# Side-chain changes in a minibinder against a bacterial BolA family transcriptional regulator

The target was a bacterial BolA family transcriptional regulator.

Target sequence: MENAQLLQSLEAVAGELAVEIRQEDLEGSSGGLYRLHGHACILVDRNLSVSERVDLMARSLARLPLDGVFMPPTVRQLLENRATPPPEASDAERP

Starting binder sequence: SEELEEILEDGTPEEIQEALLKLFPEDYEVDTDDAPPPEELEALGSAEALTAYVRKIGKFMKIILQDYLEQQQ

The two are predicted to dock like this:
């Protein structure tokens, strides 16, 4: 799957999660996710390449609960590869 | 608030960070691609690394504070 298709899919996942995406001139930062009062927004530096945007989006969305979000298998694998393991991994043992 | 608006307009990145942490101690989380690694924070230069990071994300934090103030209108 090409980066442009990955980016489009990641943007769709953000929409499913009600995550806002804003492109801003961040003056030295690449961007990231912030959450405020249960609202999530990904700020993306305007100068990032498509591959850099994919990386930023994937890292940001991997921090969010993805249960019940429909996505292509390749996109789900990308997000799972970017997820930081829980310190104890016990939070993932909810059968 | 007038104090927050002054911080938004004229505040240093450190002042903006402090304001955000006071406003949202439990509901504020930022995860940026520019965060220094934990070993760098724990090294002898951790204060310098934190200062550089806070300055690097200054515009990011300013946007968050501005967004909050707009929601209060």
């Amino acid at each position: 799957m090409e980066n442009a298709q990955l980016l489009q899919s990641l943007e769709a996942v953000a929409g499913e999660l009600a995550v806002e995406i804003r492109q801003e001139d961040l003056e030295g930062s690449s961007g990231g996710l912030y959450r405020l009062h249960g609202h999530a927004c990904i700020l993306v530096d305007r100068n990032l390449s498509v591959s850099e945007r994919v990386d930023l989006m994937a890292r940001s969305l991997a921090r969010l609960p993805l249960d019940g979000v429909f996505m292509p298998p390749t996109v789900r694998q990308l997000l799972e590869n970017r997820a930081t393991p829980p310190p104890e991994a016990s939070d993932a043992e909810r059968p | 608030s007038e104090e927050l608006e002054e911080i938004l307009e004229d505040g240093t990145p450190e002042e903006i960070q402090e304001a955000l942490l006071k406003l949202f101690p439990e509901d504020y989380e930022v995860d940026t691609d520019d965060a220094p690694p934990p070993e760098e924070l724990e090294a002898l230069g951790s204060a310098e690394a934190l200062t550089a990071y806070v300055r690097k994300i200054g515009k990011f934090m300013k946007i968050i504070l501005q967004d909050y103030l707009e929601q209060q209108q």

Every structure and every effect on binding described here was computed, and none was measured.

## The binder strand and its neighbours

The first design combined D31L, T32Y and D33F in the binder's strand, and the modelled interface improved. Binder D31 and D33 had formed salt bridges with target R63 and R59, respectively. L31 kept the backbone hydrogen bond to target L33 and lay against target L33 and R35, while F33 rested on target S29. Where T32 had touched only target G31, Y32 reached the target's helical residues L56, R59, S60 and R63, hydrogen bonding to R59. The backbone bond to target G31 passed from binder position 33 to D34. Broader packing probably outweighed the lost salt bridges, although no single change could be credited. This design became the incumbent.

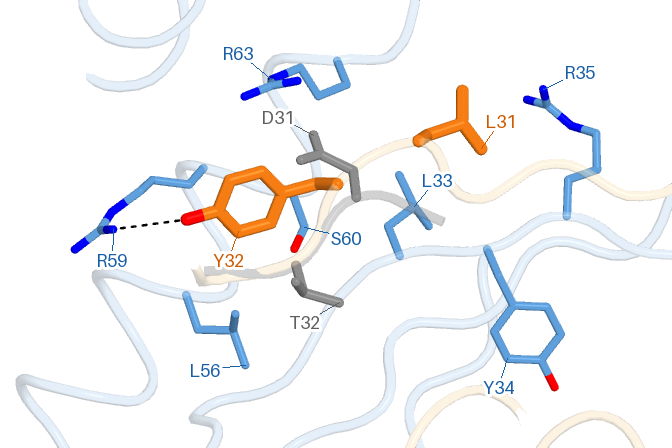
D31L and T32Y beside target L33, R35, L56, R59, S60 and R63, with old side chains in gray, new ones in orange and target residues in blue. Dashes in these pictures mark polar contacts in a single prediction; the text counts only contacts that most of the models share.

With E29W, I63N and I64W added, the modelled interface deteriorated severely, and the binder could no longer be placed reliably. Binder E29 had paired its backbone with target R35, I63 had packed against target E24 and L43, and I64 against target Y34. Either bulky tryptophan, or the polar asparagine at a packing position, could have been responsible. The changes were discarded.

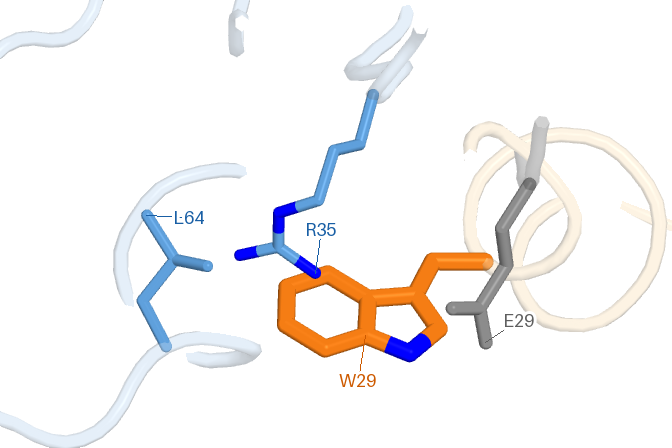
E29W, superimposed on the incumbent's pose, near target R35 and L64.

D34Q, in the loop after the binder's strand, made the modelled interface deteriorate. Glutamine preserved the backbone bond to target G31 and the packing against target S30, but lost aspartate's hydrogen bond to that serine and its salt bridge with target R59. A short, charged side chain seemed to suit this site, and D34 stayed.

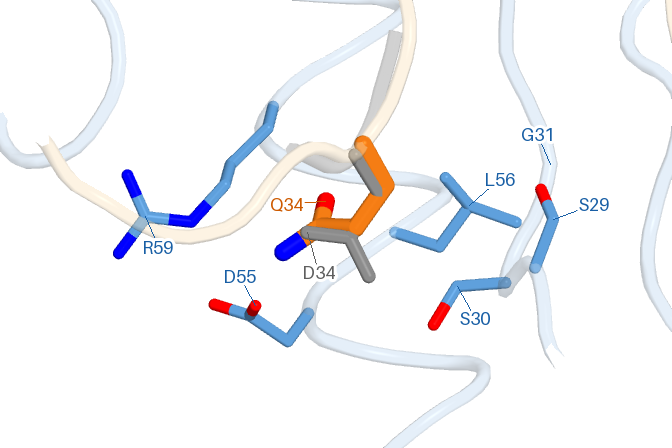
D34Q with target S29, S30, G31 and R59.

## The binder helix and surrounding positions

When D67N was introduced into the binder's fourth helix, the modelled interface improved greatly. Aspartate's salt bridge with target R22 gave way to a hydrogen bond and packing against the same arginine. Elsewhere, binder D27 gained hydrogen bonds to the backbone of target H37 and G38. One possible reason was that a neutral amide could engage target R22 without bringing negative charge near target E24. The new incumbent carried D67N along with D31L, T32Y and D33F.

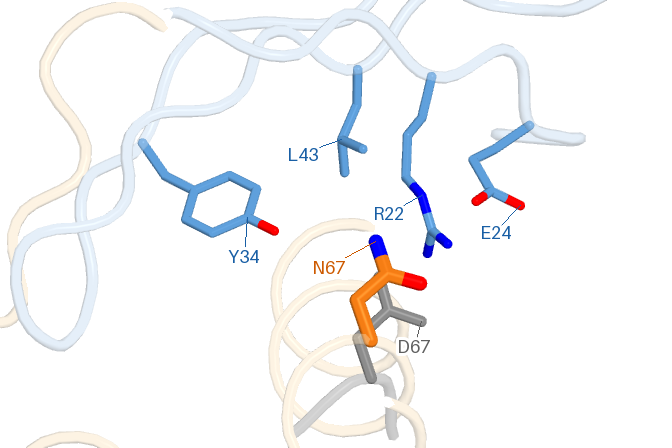
D67N with target R22, E24, Y34 and L43.

The next design carried Y28L, V54I and I63V, and its modelled interface deteriorated sharply. In the strand, binder L28 touched target Y34 as well as tyrosine's partner, target L36. In the helix, V63 added target L26 to the contacts with target E24 and L43, while position 54 had no stable contact before or after. However, binder F24 lost its packing against target L36 and H37, and binder D27 its backbone pairing with that histidine. These losses may have outweighed the new contacts, and the incumbent stood.

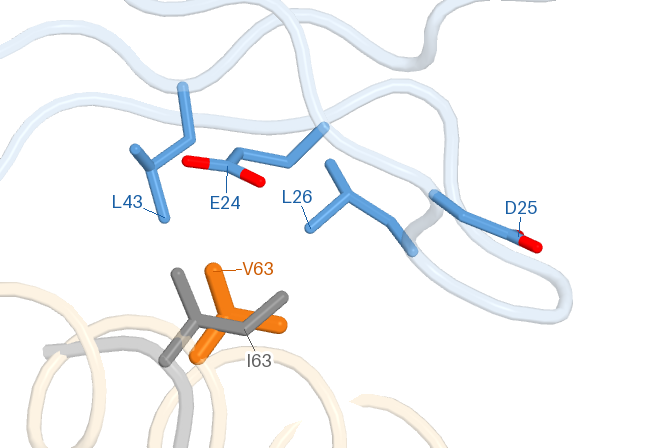
I63V with target E24, D25, L26 and L43.

P37T, in a binder loop, caused the modelled interface to deteriorate and was dropped. Neither residue made a lasting contact with the target, so the contacts offered no explanation. Proline's rigidity may have helped to shape the loop.

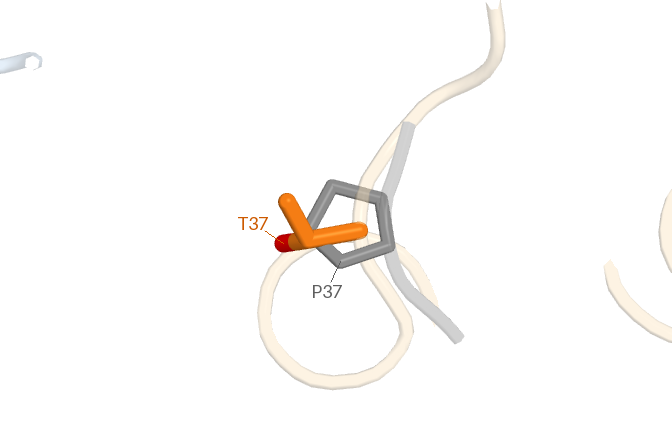
P37T, with no target residue near enough to be drawn.

## Packing along the strand and helix

After V30A in the binder's strand, the modelled interface deteriorated markedly. Valine had only grazed target L33 and Y34, whereas alanine contacted the target's terminal P95. Some contacts appeared elsewhere, but binder F24 came away from target L36 and H37, and binder D27 lost its bond to target G38. Valine, which was retained, perhaps mattered more for seating the strand than for touching the target.

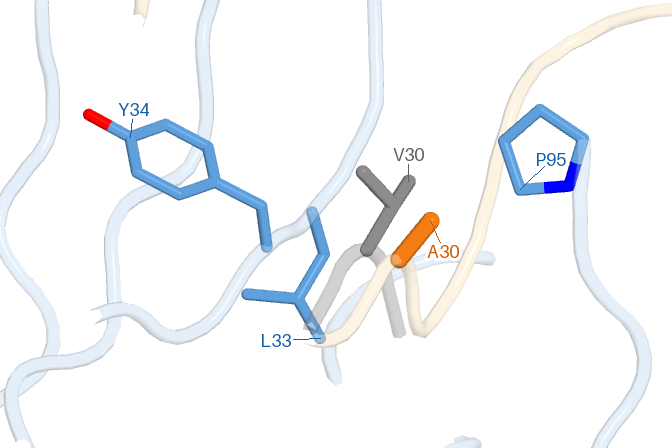
V30A with target L33, Y34 and P95.

Y28L on its own produced a large deterioration in the modelled interface. Leucine again touched target Y34 in addition to L36, while binder D27 gained a hydrogen bond to target H37 and lost the one to target G38. This change was thus sufficient for a setback like that of the earlier combination containing it. The aromatic ring may have supported the local geometry in a way leucine could not, and tyrosine was kept.

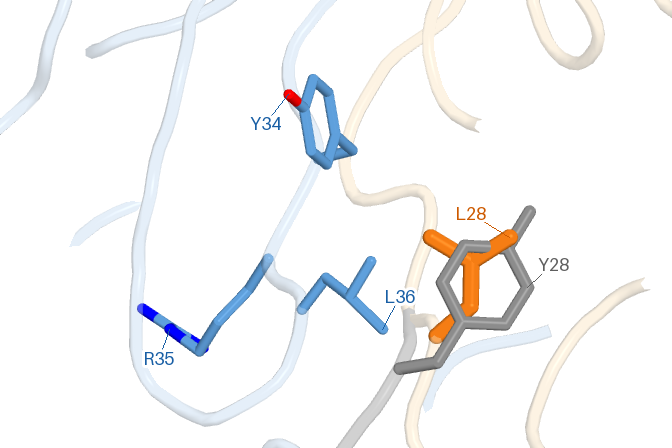
Y28L with target Y34, R35 and L36.

Y28L was then joined by the helix changes I57L and K59Y, and the modelled interface deteriorated heavily. Binder L28 behaved as before, and position 57 remained without a stable target contact. Y59 still lay against target E27 but lacked lysine's salt bridge to it and its contact with target L26. Hydrogen bonds from binder D27 and R55 to the target backbone also disappeared. Because Y28L was damaging alone, the cost of the helix changes remained unknown. None was adopted.

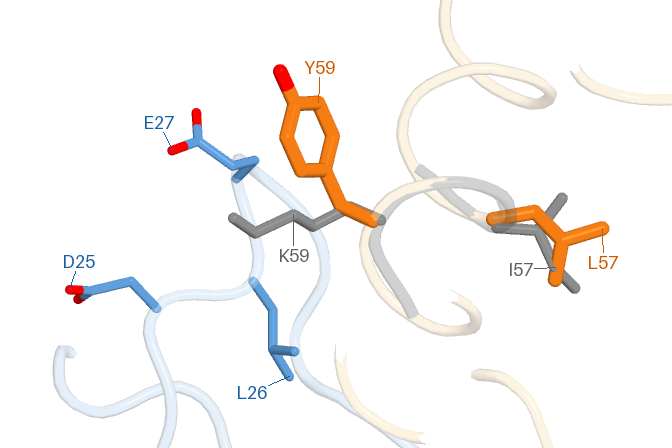
K59Y and I57L with target D25, L26 and E27.

A steep deterioration of the modelled interface followed V30L. Like valine, leucine merely brushed target L33 and Y34, yet binder D27 lost hydrogen bonds to the backbone of target H37 and G38. Since both a smaller and a larger side chain had fared poorly, the position appeared to need valine's size or its strand-favoring branched shape.

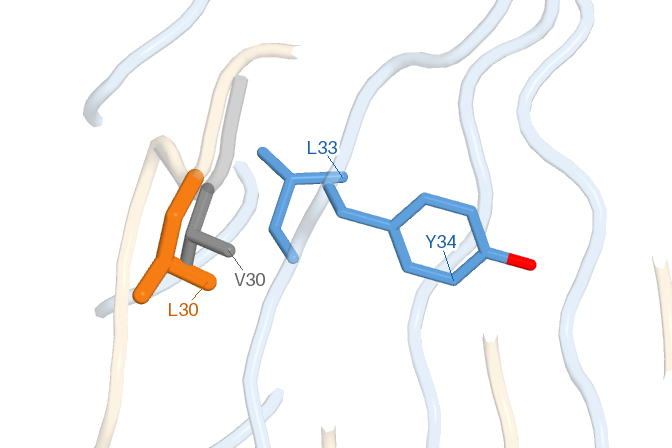
V30L with target L33 and Y34.

Applied to the unchanged incumbent, L31F, Y32T and F33D made the modelled interface deteriorate substantially. Binder F31 kept the backbone pairing with target L33 and packed against target L33 and R63. D33 exchanged the contact with target S29 for a salt bridge with target R59. T32 hydrogen bonded to the backbone of target G31 but gave up tyrosine's packing across the target helix. The result was consistent with an important role for Y32, without isolating it, and the design was set aside.

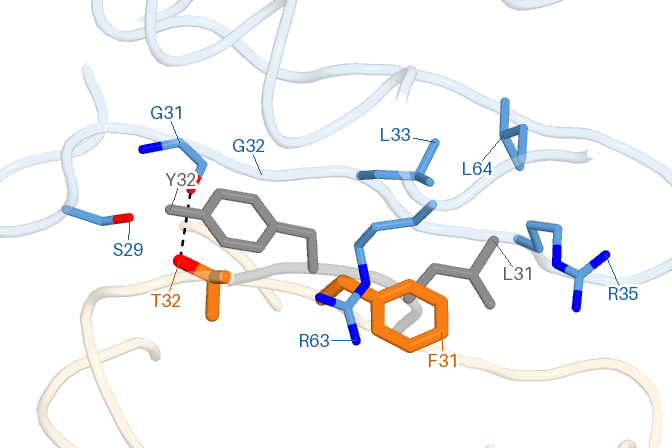
Y32T and L31F with target G31, L33, R35 and R63.

With L65M in the binder's fourth helix, the modelled interface deteriorated. Neither side chain engaged the target persistently, so the effect was presumably indirect. Binder N67 and Y68 gained hydrogen bonds to target Y34 and H37, respectively, while binder D27 and R55 lost bonds to the target backbone. Leucine remained in place.

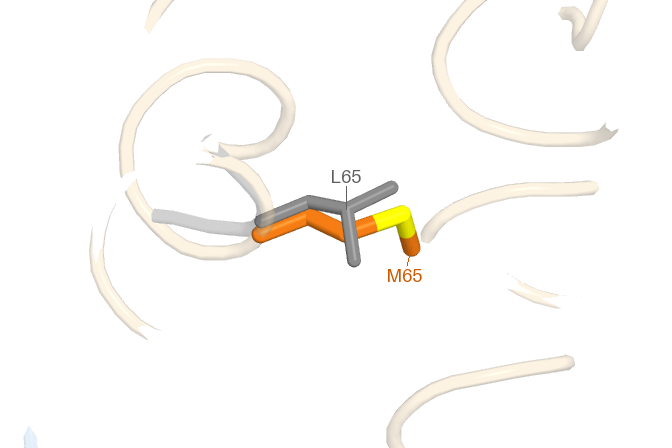
L65M, with no target residue within drawing distance.

## The surface around target R35 and H37

D27G, V30S and K56R were made together, and the modelled interface deteriorated drastically, leaving no dependable binding arrangement. Binder D27 had formed a salt bridge with target R35 and hydrogen bonds with target H37 and G38. V30 had lightly touched target L33 and Y34, and K56 had contacted target G28 and S29. Glycine removed the carboxylate and may have loosened the loop, but position 30 was already known to be sensitive, so the cause could not be assigned. The incumbent was kept.

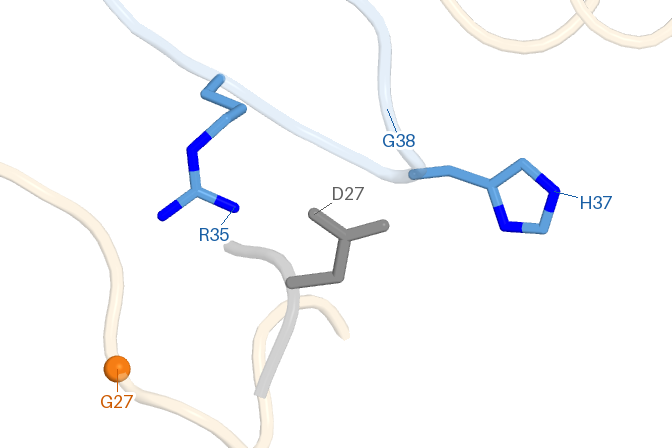
D27G, overlaid on the incumbent's pose, near target R35, H37 and G38.

For a design with Y28M, E29W and I64Y, the modelled interface deteriorated severely, and the binder's position became uncertain. The original residues had engaged target L36, R35 and Y34, respectively, so the changes bore on one continuous stretch of target strand. Altered packing and loss of the E29 salt bridge were both plausible causes, and none of the changes was carried forward.

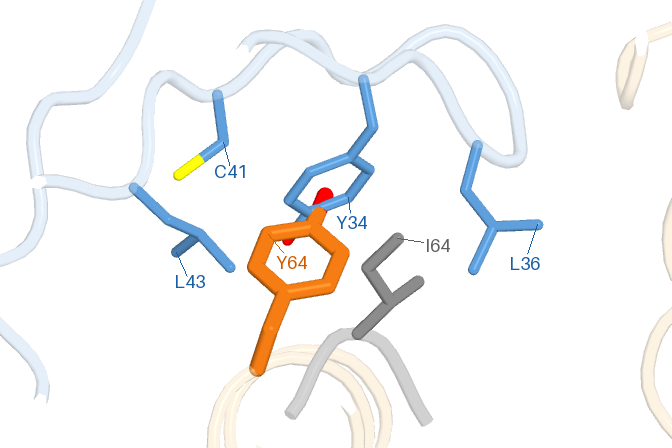
I64Y, superimposed on the incumbent's pose, near target Y34, L36, C41 and L43.

E29L alone led the modelled interface to deteriorate greatly, with no trustworthy placement of the binder. Glutamate had combined backbone pairing and a salt bridge with target R35. Leucine could in principle make the same backbone bond, which pointed to the missing charge as the likelier cause. That reading also fitted both designs containing E29W, and glutamate stayed.

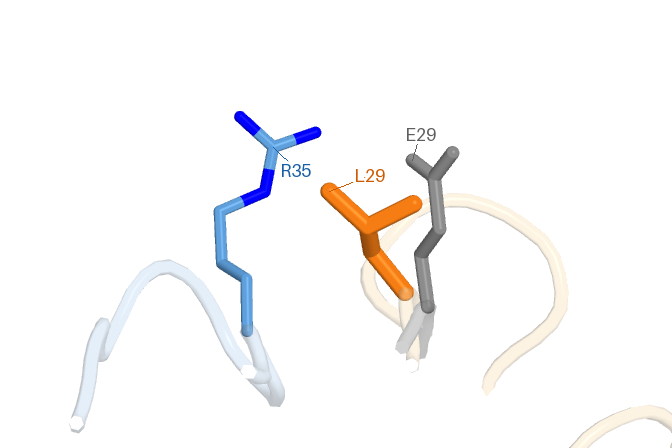
E29L beside target R35.

Under E26A, D27Y and E70D, the modelled interface deteriorated sharply. Binder E26 and E70 had made only glancing contacts with target R35 and R22, respectively, and their replacements made no stable ones. Y27 retained backbone pairing and packing with target H37, but lacked aspartate's salt bridge with target R35 and its additional bonds to the backbone of target H37 and G38. This polar loss was the most evident explanation, though D27Y was not tested alone.

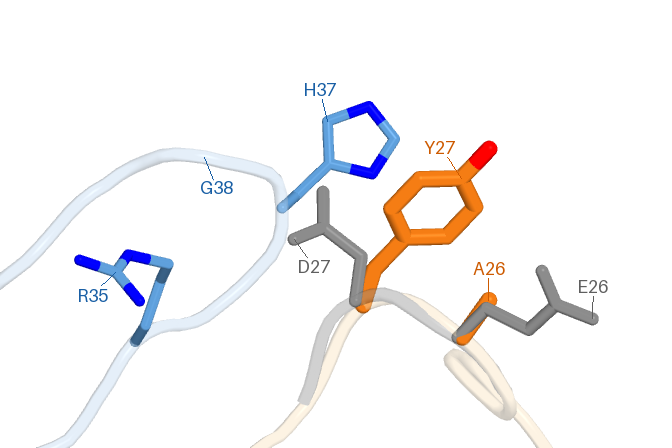
D27Y and E26A with target R35, H37 and G38.

## The interface as a whole

The best design carried D31L, T32Y, D33F and D67N. Its modelled interface was greatly improved over the start and was predicted with confidence.

Final binder sequence: SEELEEILEDGTPEEIQEALLKLFPEDYEVLYFDAPPPEELEALGSAEALTAYVRKIGKFMKIILQNYLEQQQ

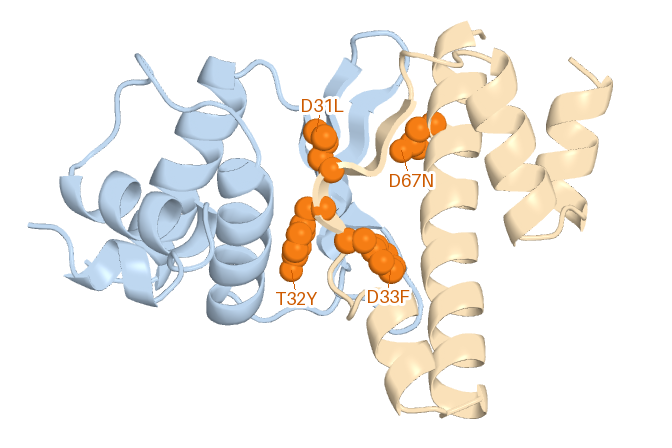
The whole final complex, with the target in pale blue, the binder in pale orange and side chains that differ from the start as orange spheres.

The predictions favored a binder whose backbone paired with target G31, L33, R35 and H37. Acidic side chains suited the ends of this segment, with binder D27 and E29 facing target R35, and binder D34 facing target S30 and R59. Between them, the larger hydrophobic and aromatic L31, Y32 and F33 were favored as a group, with the tyrosine lying across the target helix.

On the binder helix, the clearest preference was for neutral N67 over aspartate opposite target R22. The best model also retained hydrophobic F60, I63 and I64 over target Y34 and L43, and positive K59 beside target E27, although these were not tested individually.

The predictions disfavored replacing binder E29 with leucine or D34 with glutamine, exchanging aromatic Y28 for leucine, and shrinking or enlarging V30. Even binder P37 and L65, which lacked stable target contacts, were better left unchanged. New contacts were a poor guide when they came at the expense of the hold that binder F24 and D27 had on target L36, H37 and G38.